# Reading an antibody interface on a pentapeptide repeat protein

The target is a pentapeptide repeat-containing protein from an unclassified Nostoc, or possibly one domain of it.

Target sequence: MDAEELLRRYAAGERDFTRVDLEGSNLSGSNLSGSNLSRAQLAWVNLGGADLTGADLTGNLMDNTLYCNTTLPDGAIIVEATYFD

The binder is an antibody Fv, with each chain numbered sequentially.

Starting design: VH: EVQLQESGPSLVKPSQTLSLTCSVTGDSITSKSWSWIRKFPGNKLEYMGYIRRAGRSAYHPSLKSRISITRDTSKNQHYLQLSSVTTEDTATYYCANGRLDYWGEGTLVTVSA VL: DIVLTQSPATLSVTPGDSVSLSCRASQSVWIFLHWYQQKSHESPRLLIKYASKLESGIPSRFSGSGSGTDFTLSINSVETEDFGMYFCQQRNDMPITFGGGTKLEIK

Computed backbone of the complex, before any changes:
């Protein structure tokens, strides 16, 4: 599943994205709040400006995942640009 | 201090497979992603692909049919294989960490009959 | 693929001059634009990350600015050690792409 398809499904009301492979996707600026992204592959994903409030990131694979002004599941914001492994 | 060193043949014939090794010291290759980049004559840089901490690889779409990036964790090395080379694959090949913060010294590979 | 266009291709200066190097992206890369220096017979060295953040160990005469599509690397009072190639690189979208480079040379 690529970023375009993911966001299309989210806009249609889907929230269950367990184990989706998003490797290398650009999800910058996206609204993913409330998504079940447990065990999703997030290696090399761009999450700059993304809203993950209330999302489930349990068991995610993160490797070179970009954050900048990214809202985490607990509402905390990663302001400075950085990579998560 | 992490150090990267590329090694392999400097001359490869057309249609053969180019095989290079990146030796890593000062860090475990399972602790991060690692990248391969090449620089063509004329100073054009091309990102070739990476291998993740978990050992899976991803590649530039234009190379996908003929590239392989693999590793041997017991030797702390990762490898580039590029099949069916032509003279257009003549370049200096670099390994680097995934973020491209630090690079090896590079190795020139010439493809010539 | 995102195309990065660097200008000028060559910039001839005298040590002590201040210069600016341009990188333009074919579509927005937000702030995920980085600058590298490569001297003769050396590997690339990271100078600036995320458009404007100076990498540790890089002299403060280097600075970066811009966002979106237009980026500038500035060198205040060029030193003799600064001559070489400068490349911009984006990681907003995969695949990673590089600019064609600007050669900074002694006048």
């Amino acid at each position: 599943m690529d970023a375009e398809e993911l966001l299309r499904r989210y806009a249609a009301g889907e929230r269950d994205f367990t184990r989706v492979d998003l490797e290398g996707s650009n999800l910058s600026g996206s609204n993913l709040s409330g998504s079940n992204l447990s065990r999703a592959q997030l290696a090399w994903v761009n999450l700059g400006g993304a809203d993950l409030t209330g999302a489930d990131l349990t068991g995610n694979l993160m490797d070179n995942t970009l954050y900048c002004n990214t809202t985490l599941p607990d509402g905390a914001i990663i302001v400075e640009a950085t990579y998560f492994d | 201090e992490v150090q990267l060193q590329e090694s392999g043949p400097s001359l490869v014939k057309p249609s053969q497979t180019l095989s290079l090794t990146c030796s890593v010291t000062g860090d475990s290759i399972t602790s991060k992603s690692w990248s391969w980049i090449r620089k063509f004559p004329g100073n054009k840089l091309e990102y070739m692909g990476y291998i993740r901490r978990a050992g899976r690889s991803a590649y530039h779409p234009s190379l996908k049919s003929r590239i392989s990036i693999t590793r041997d964790t017991s030797k702390n090395q990762h490898y580039l294989q590029l099949s069916s080379v032509t003279t257009e694959d003549t370049a200096t090949y670099y390994c680097a960490n995934g973020r491209l913060d630090y690079w090896g010294e590079g190795t020139l590979v010439t493809v010539s009959a | 693929d995102i195309v990065l266009t660097q200008s000028p291709a060559t910039l001839s200066v005298t040590p002590g001059d201040s210069v600016s190097l341009s990188c333009r992206a074919s579509q927005s890369v937000w702030i995920f634009l980085h600058w590298y220096q490569q001297k003769s017979h050396e590997s690339p060295r990271l100078l600036i990350k995320y458009a404007s953040k100076l990498e540790s160990g890089i002299p403060s005469r280097f600075s970066g600015s811009g966002s979106g599509t237009d980026f500038t690397l500035s060198i205040n009072s060029v030193e003799t050690e600064d001559f070489g190639m400068y490349f911009c690189q984006q990681r907003n979208d995969m695949p990673i792409t590089f600019g064609g480079g600007t050669k900074l040379e002694i006048k």

The target's site spans loops and short strands. It mixes acids (Glu23, Asp63, Asp85), amides (Asn26, Asn46, Asn64) and hydrophobic side chains (Trp44, Leu66, Cys68, Tyr83). All the complexes here are modeled, and all the binding outcomes are predictions, not measurements.

Each step is compared with the working design, the best so far. Binder residues carry a heavy-chain or light-chain label, and the other numbered residues are the target's.

## Light-chain CDR3 and the asparagines

With phenylalanine in place of light-chain Asn92, the antibody is predicted to bind more tightly. The backbone keeps its hydrogen bonds to the target's Asn26 and Asn46, while the side chain trades a hydrogen bond to Asn46 for packing against Ser28. Covering that surface may be worth more than an exposed polar contact. The substitution joins the working design.

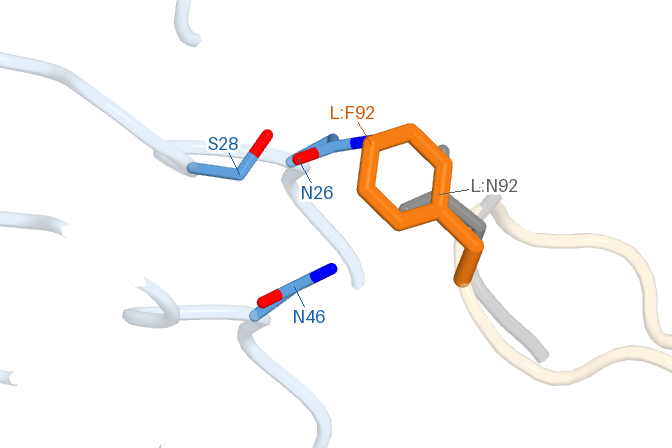
Phenylalanine in place of light-chain Asn92 near Asn26, Ser28 and Asn46, with the old side chain gray, the new one orange and target residues blue. Each close-up shows one of several predicted models, with close polar atoms joined by dashes; the discussion ignores those that don't recur across predictions.

## Around Glu23 and Trp44

Leucine in place of heavy-chain Tyr50 is expected to reduce affinity sharply. Tyrosine hydrogen-bonds to Glu23 and lies against both Glu23 and Trp44, whereas leucine touches only Trp44. Nearby hydrogen bonds to Asp63 and Gln41 also disappear, so the tyrosine may help position its neighbors.

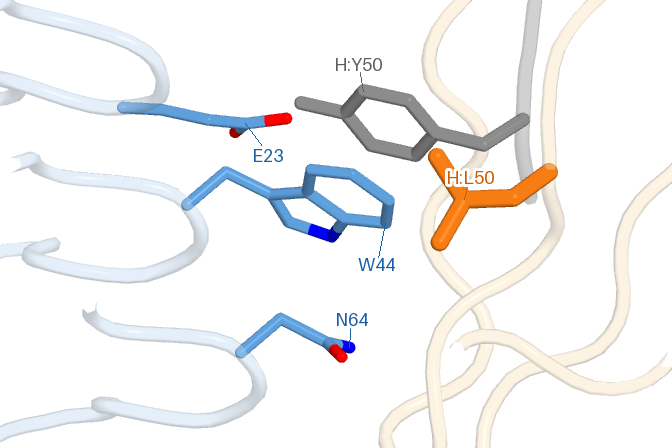
Leucine in place of heavy-chain Tyr50, with Glu23, Trp44 and Asn64.

Glycine in place of heavy-chain Ser35 leaves predicted binding about the same. Serine only grazes Trp44 and glycine makes no lasting contact, so there is probably little to lose. Serine stays.

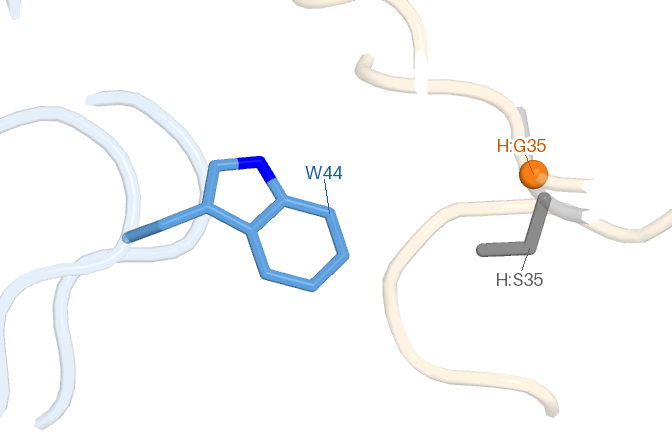
Glycine in place of heavy-chain Ser35, beside Trp44.

Pairing tryptophan in place of heavy-chain Tyr50 with threonine in place of light-chain Met94 gives a much poorer predicted binder. Tryptophan packs against Glu23, Ala43 and Trp44 but lacks the hydrogen bond to Glu23. Threonine gains a hydrogen bond to the Gly24 backbone but loses methionine's contact with Trp44. This step alone cannot divide the blame.

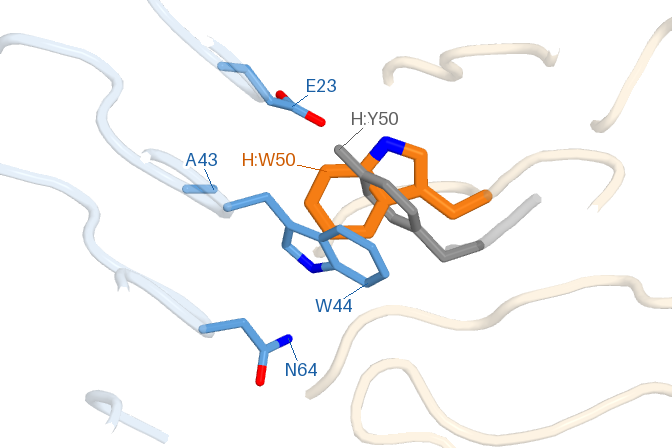
Tryptophan in place of heavy-chain Tyr50, with Glu23, Ala43, Trp44 and Asn64.

Predicted affinity hardly moves with proline in place of heavy-chain Arg52. Arginine forms a salt bridge with Glu23, hydrogen-bonds to Gln41 and rests on Leu61, while proline merely brushes the target. Those polar contacts may barely repay the cost of shedding water. The substitution is not kept.

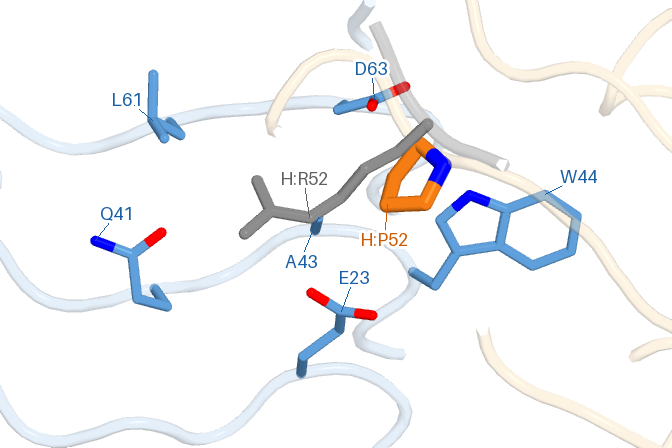
Proline in place of heavy-chain Arg52, with Glu23, Gln41, Trp44, Leu61 and Asp63.

Asparagine in place of heavy-chain Tyr50, together with glutamine in place of heavy-chain Gly98, is predicted to destabilize the complex. Glutamine packs against Trp44 and Asn64, which glycine hardly reaches, but the short asparagine retains only Trp44. Losing Glu23 is a plausible cause, though the two effects are not separated.

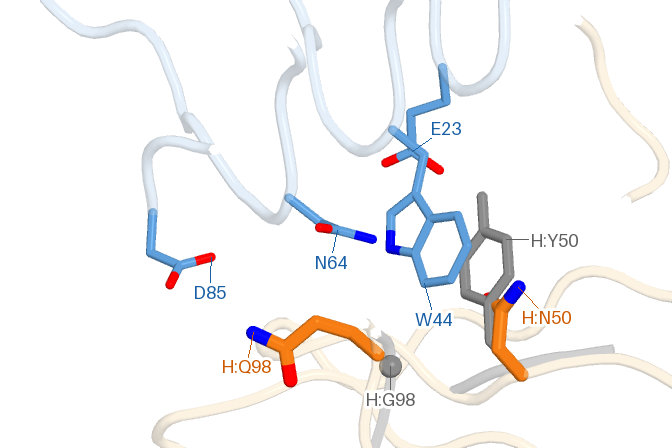
Asparagine in place of heavy-chain Tyr50 and glutamine in place of heavy-chain Gly98, with Glu23, Trp44, Asn64 and Asp85.

## The light-chain side of the site

Leucine in place of light-chain Ile96 makes no real difference to predicted binding. The two are alike in size and chemistry, and each just skims Trp44. Isoleucine remains.

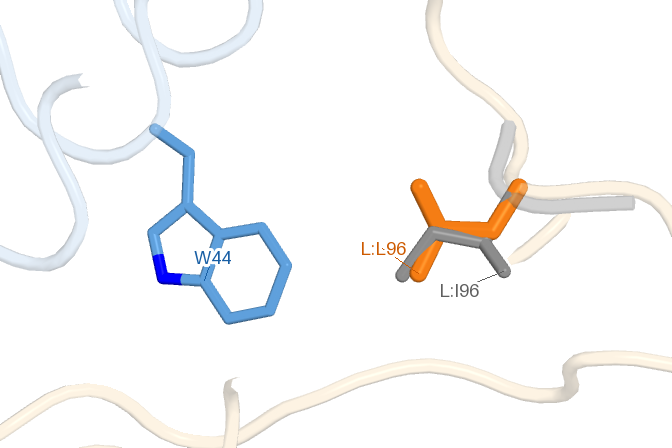
Leucine in place of light-chain Ile96, beside Trp44.

On its own, threonine in place of light-chain Met94 is predicted to bind more weakly. It again bonds to the Gly24 backbone and gives up Trp44, and light-chain Asp93 loses its hydrogen bond to Asn26. Methionine's long, nonpolar reach seems the better fit. The earlier pairing fared worse still, suggesting that its tryptophan carried a cost too.

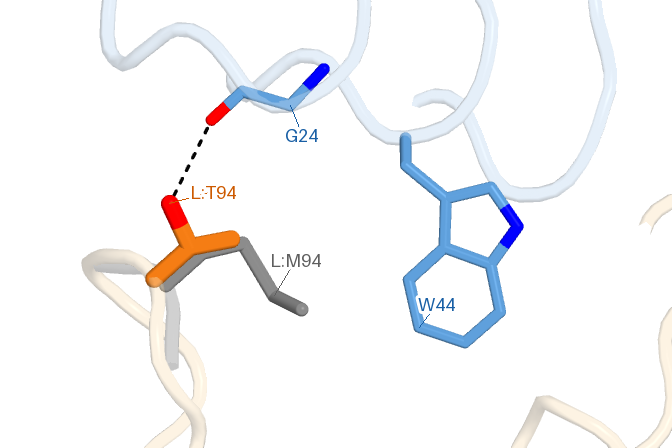
Threonine in place of light-chain Met94, with Gly24 and Trp44.

With histidine in place of heavy-chain Tyr50 and lysine in place of light-chain Phe32, the antibody is far less likely to bind, by the model. The pair removes the tyrosine from Glu23 and Trp44 and puts a charge where phenylalanine meets the hydrophobic Leu66 and Cys68. No reliable arrangement of the complex emerges, so the new contacts are unknown and either substitution could be responsible.

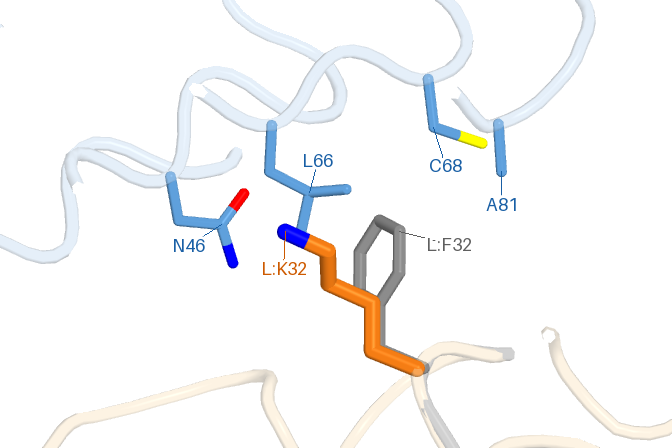
Lysine in place of light-chain Phe32, overlaid on the working design's pose, with Asn46, Leu66, Cys68 and Ala81.

Glycine in place of light-chain Tyr50 is expected to reduce affinity. The ring lies against Ala81 and Tyr83, and glycine has no side chain to cover them. Small gains by light-chain Trp30 and Ile31 apparently fail to compensate.

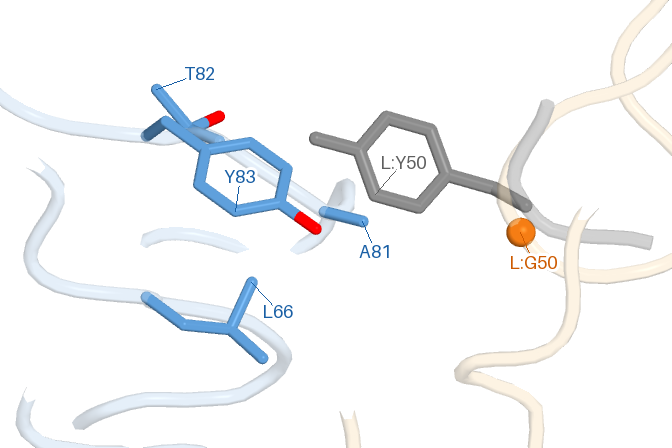
Glycine in place of light-chain Tyr50, with Leu66, Ala81, Thr82 and Tyr83.

## The flanks of Trp44 and Leu66

Tyrosine in place of light-chain Ile96 is predicted to destabilize the complex severely. It packs against Trp44, which isoleucine only skims, but light-chain Arg91 loses its own Trp44 packing and its hydrogen bond to the Asn64 backbone. Since leucine is tolerated, crowding by the larger ring is a likely explanation.

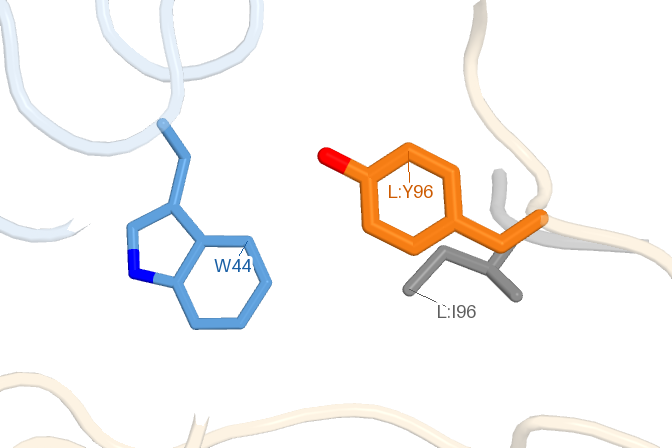
Tyrosine in place of light-chain Ile96, beside Trp44.

A much poorer predicted binder results from tryptophan in place of heavy-chain Ser33. Serine hydrogen-bonds to Trp44 and Asp63. Tryptophan keeps the Asp63 bond and spreads across Ala43, Trp44, Asp63 and Asn64, but the Trp44 bond goes, as do the hydrogen bonds from heavy-chain Arg53 to Met62 and Asp63. The extra bulk appears to disrupt a close polar fit.

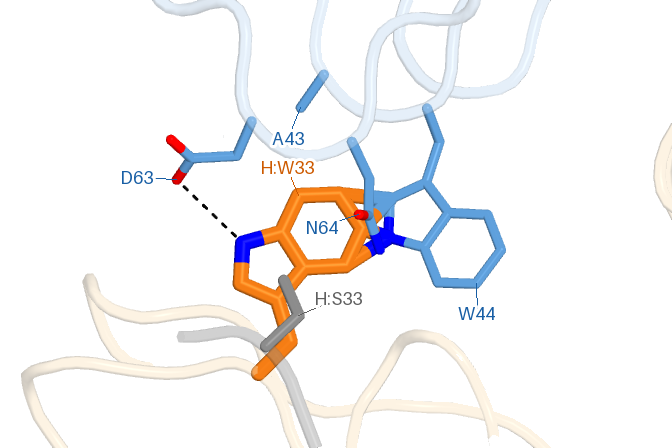
Tryptophan in place of heavy-chain Ser33, with Ala43, Trp44, Asp63 and Asn64.

Valine in place of light-chain Phe32 is about equally likely to bind, by the model. It lets go of Cys68 but still meets Leu66, so a smaller hydrophobic side chain seems sufficient. The working design keeps phenylalanine.

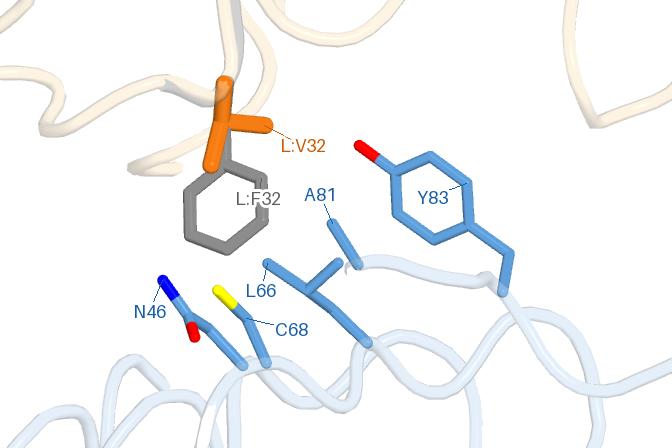
Valine in place of light-chain Phe32, with Asn46, Leu66, Cys68, Ala81 and Tyr83.

## Heavy-chain CDR2 and light-chain CDR1

Threonine in place of heavy-chain Tyr50 is predicted to bind more weakly. It keeps Trp44 but loses Glu23 and, like asparagine, is probably too short to bring its polar group to the acid.

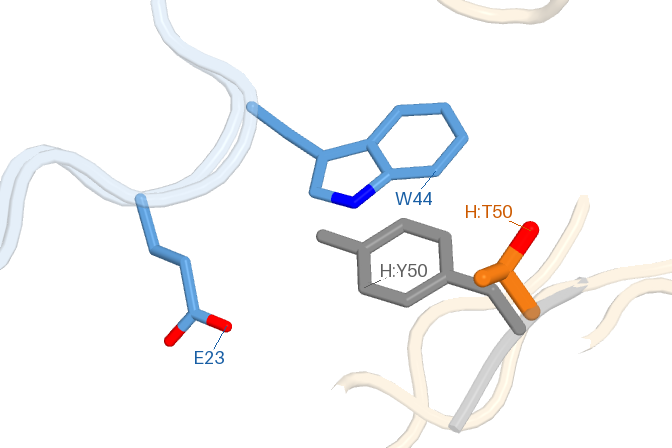
Threonine in place of heavy-chain Tyr50, with Glu23 and Trp44.

Together, serine in place of heavy-chain Arg52 and proline in place of light-chain Ile31 are expected to enhance affinity. Serine gives up the Glu23 salt bridge and hardly contacts the target. Proline settles against Cys68 and Ala81, which isoleucine only brushes, and may also stiffen its loop. That packing is a plausible source of the gain, but neither substitution is tested alone. Both enter the working design.

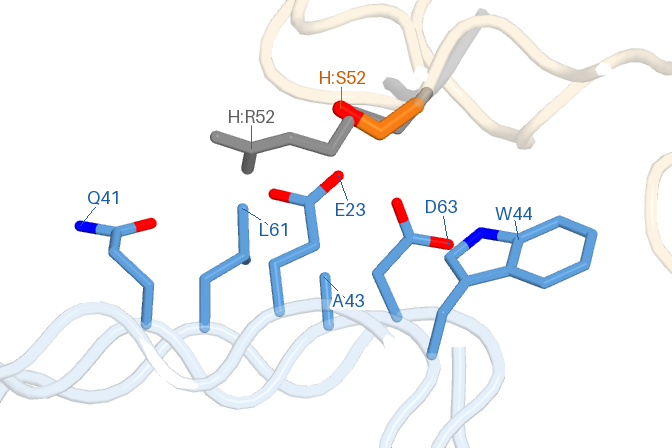
Serine in place of heavy-chain Arg52, with Glu23, Gln41, Trp44, Leu61 and Asp63.

Predicted affinity falls steeply with proline in place of heavy-chain Tyr50. Trp44 packing survives, but the Glu23 contact vanishes, along with the hydrogen bonds from heavy-chain Ser33 to Trp44 and Asp63. Besides lacking tyrosine's reach and hydroxyl, proline may distort the backbone.

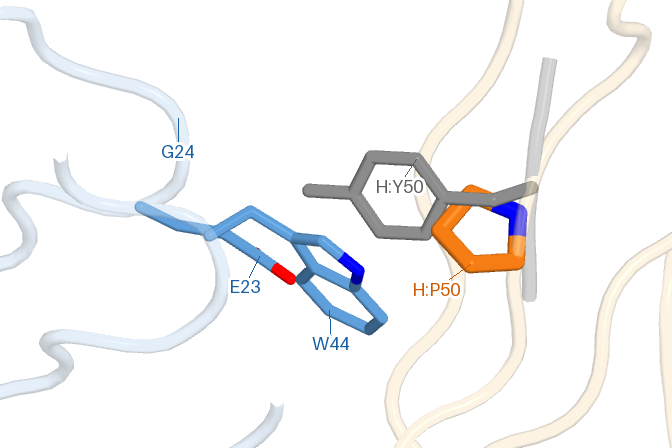
Proline in place of heavy-chain Tyr50, with Glu23, Gly24 and Trp44.

## Around Asp63, Tyr83 and Asp85

Phenylalanine in place of heavy-chain Arg53 makes a poorer predicted binder. It keeps the backbone hydrogen bond to Asp63 and adds packing against Leu61, but cannot replace arginine's hydrogen bonds to the Met62 and Asp85 backbones. This acidic corner seems to prefer a positive hydrogen-bond donor.

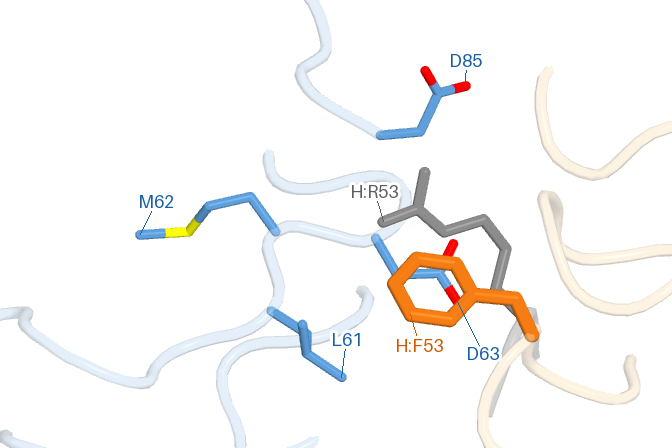
Phenylalanine in place of heavy-chain Arg53, with Leu61, Met62, Asp63 and Asp85.

Histidine in place of heavy-chain Arg99 is predicted to stabilize the complex. In the working design, arginine only packs against Tyr83. Histidine nestles among Trp44, Asn64, Leu66 and Tyr83 and hydrogen-bonds to the Asn64 backbone, while heavy-chain Asp101 gains a hydrogen bond to Tyr83. A few contacts elsewhere are lost, but the compact polar ring appears to fit this hollow better. It is carried forward.

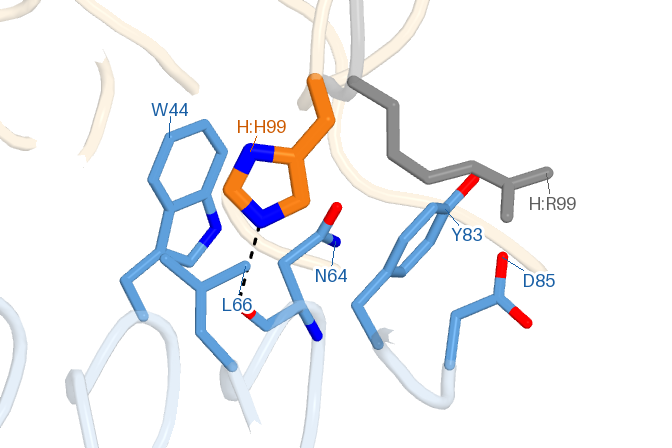
Histidine in place of heavy-chain Arg99, with Trp44, Asn64, Leu66, Tyr83 and Asp85.

## The whole interface

The best design combines heavy-chain Ser52 and His99 with light-chain Pro31 and Phe92. It is a far better predicted binder than the starting design, and its interface is modeled with confidence.

Final design: VH: EVQLQESGPSLVKPSQTLSLTCSVTGDSITSKSWSWIRKFPGNKLEYMGYISRAGRSAYHPSLKSRISITRDTSKNQHYLQLSSVTTEDTATYYCANGHLDYWGEGTLVTVSA VL: DIVLTQSPATLSVTPGDSVSLSCRASQSVWPFLHWYQQKSHESPRLLIKYASKLESGIPSRFSGSGSGTDFTLSINSVETEDFGMYFCQQRFDMPITFGGGTKLEIK

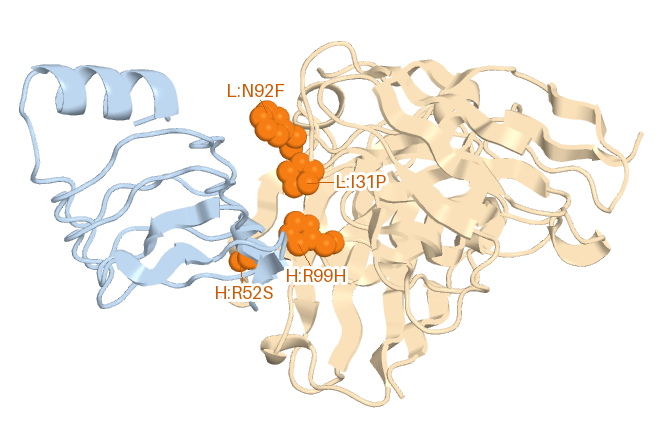
The final complex, with the target pale blue, the binder pale orange and the substituted side chains as orange spheres.

The predictions favor a binder that surrounds the target's Trp44 without crowding it. Heavy-chain Tyr50 packs against that ring while hydrogen-bonding to Glu23, and every variant replacing it is a poorer predicted binder. Beside it, the predictions favor a small polar serine at heavy-chain 33, a compact histidine at heavy-chain 99 and a long nonpolar methionine at light-chain 94. Arginine suits heavy-chain 53, facing Asp63 and Asp85, whereas the salt bridge from heavy-chain 52 appears dispensable.

Across the light chain, the predictions favor packing: phenylalanine at 92 against Ser28, tyrosine at 50 near Ala81 and a hydrophobic residue at 32 against Leu66. Proline at 31 fits against Cys68 and Ala81, though its benefit is seen only alongside heavy-chain Ser52.

They disfavor bulky rings at heavy-chain 33 or light-chain 96, stripping away the side chain at light-chain 50, and any gain in packing that costs the hydrogen bonds around Glu23, Asp63 and Asp85.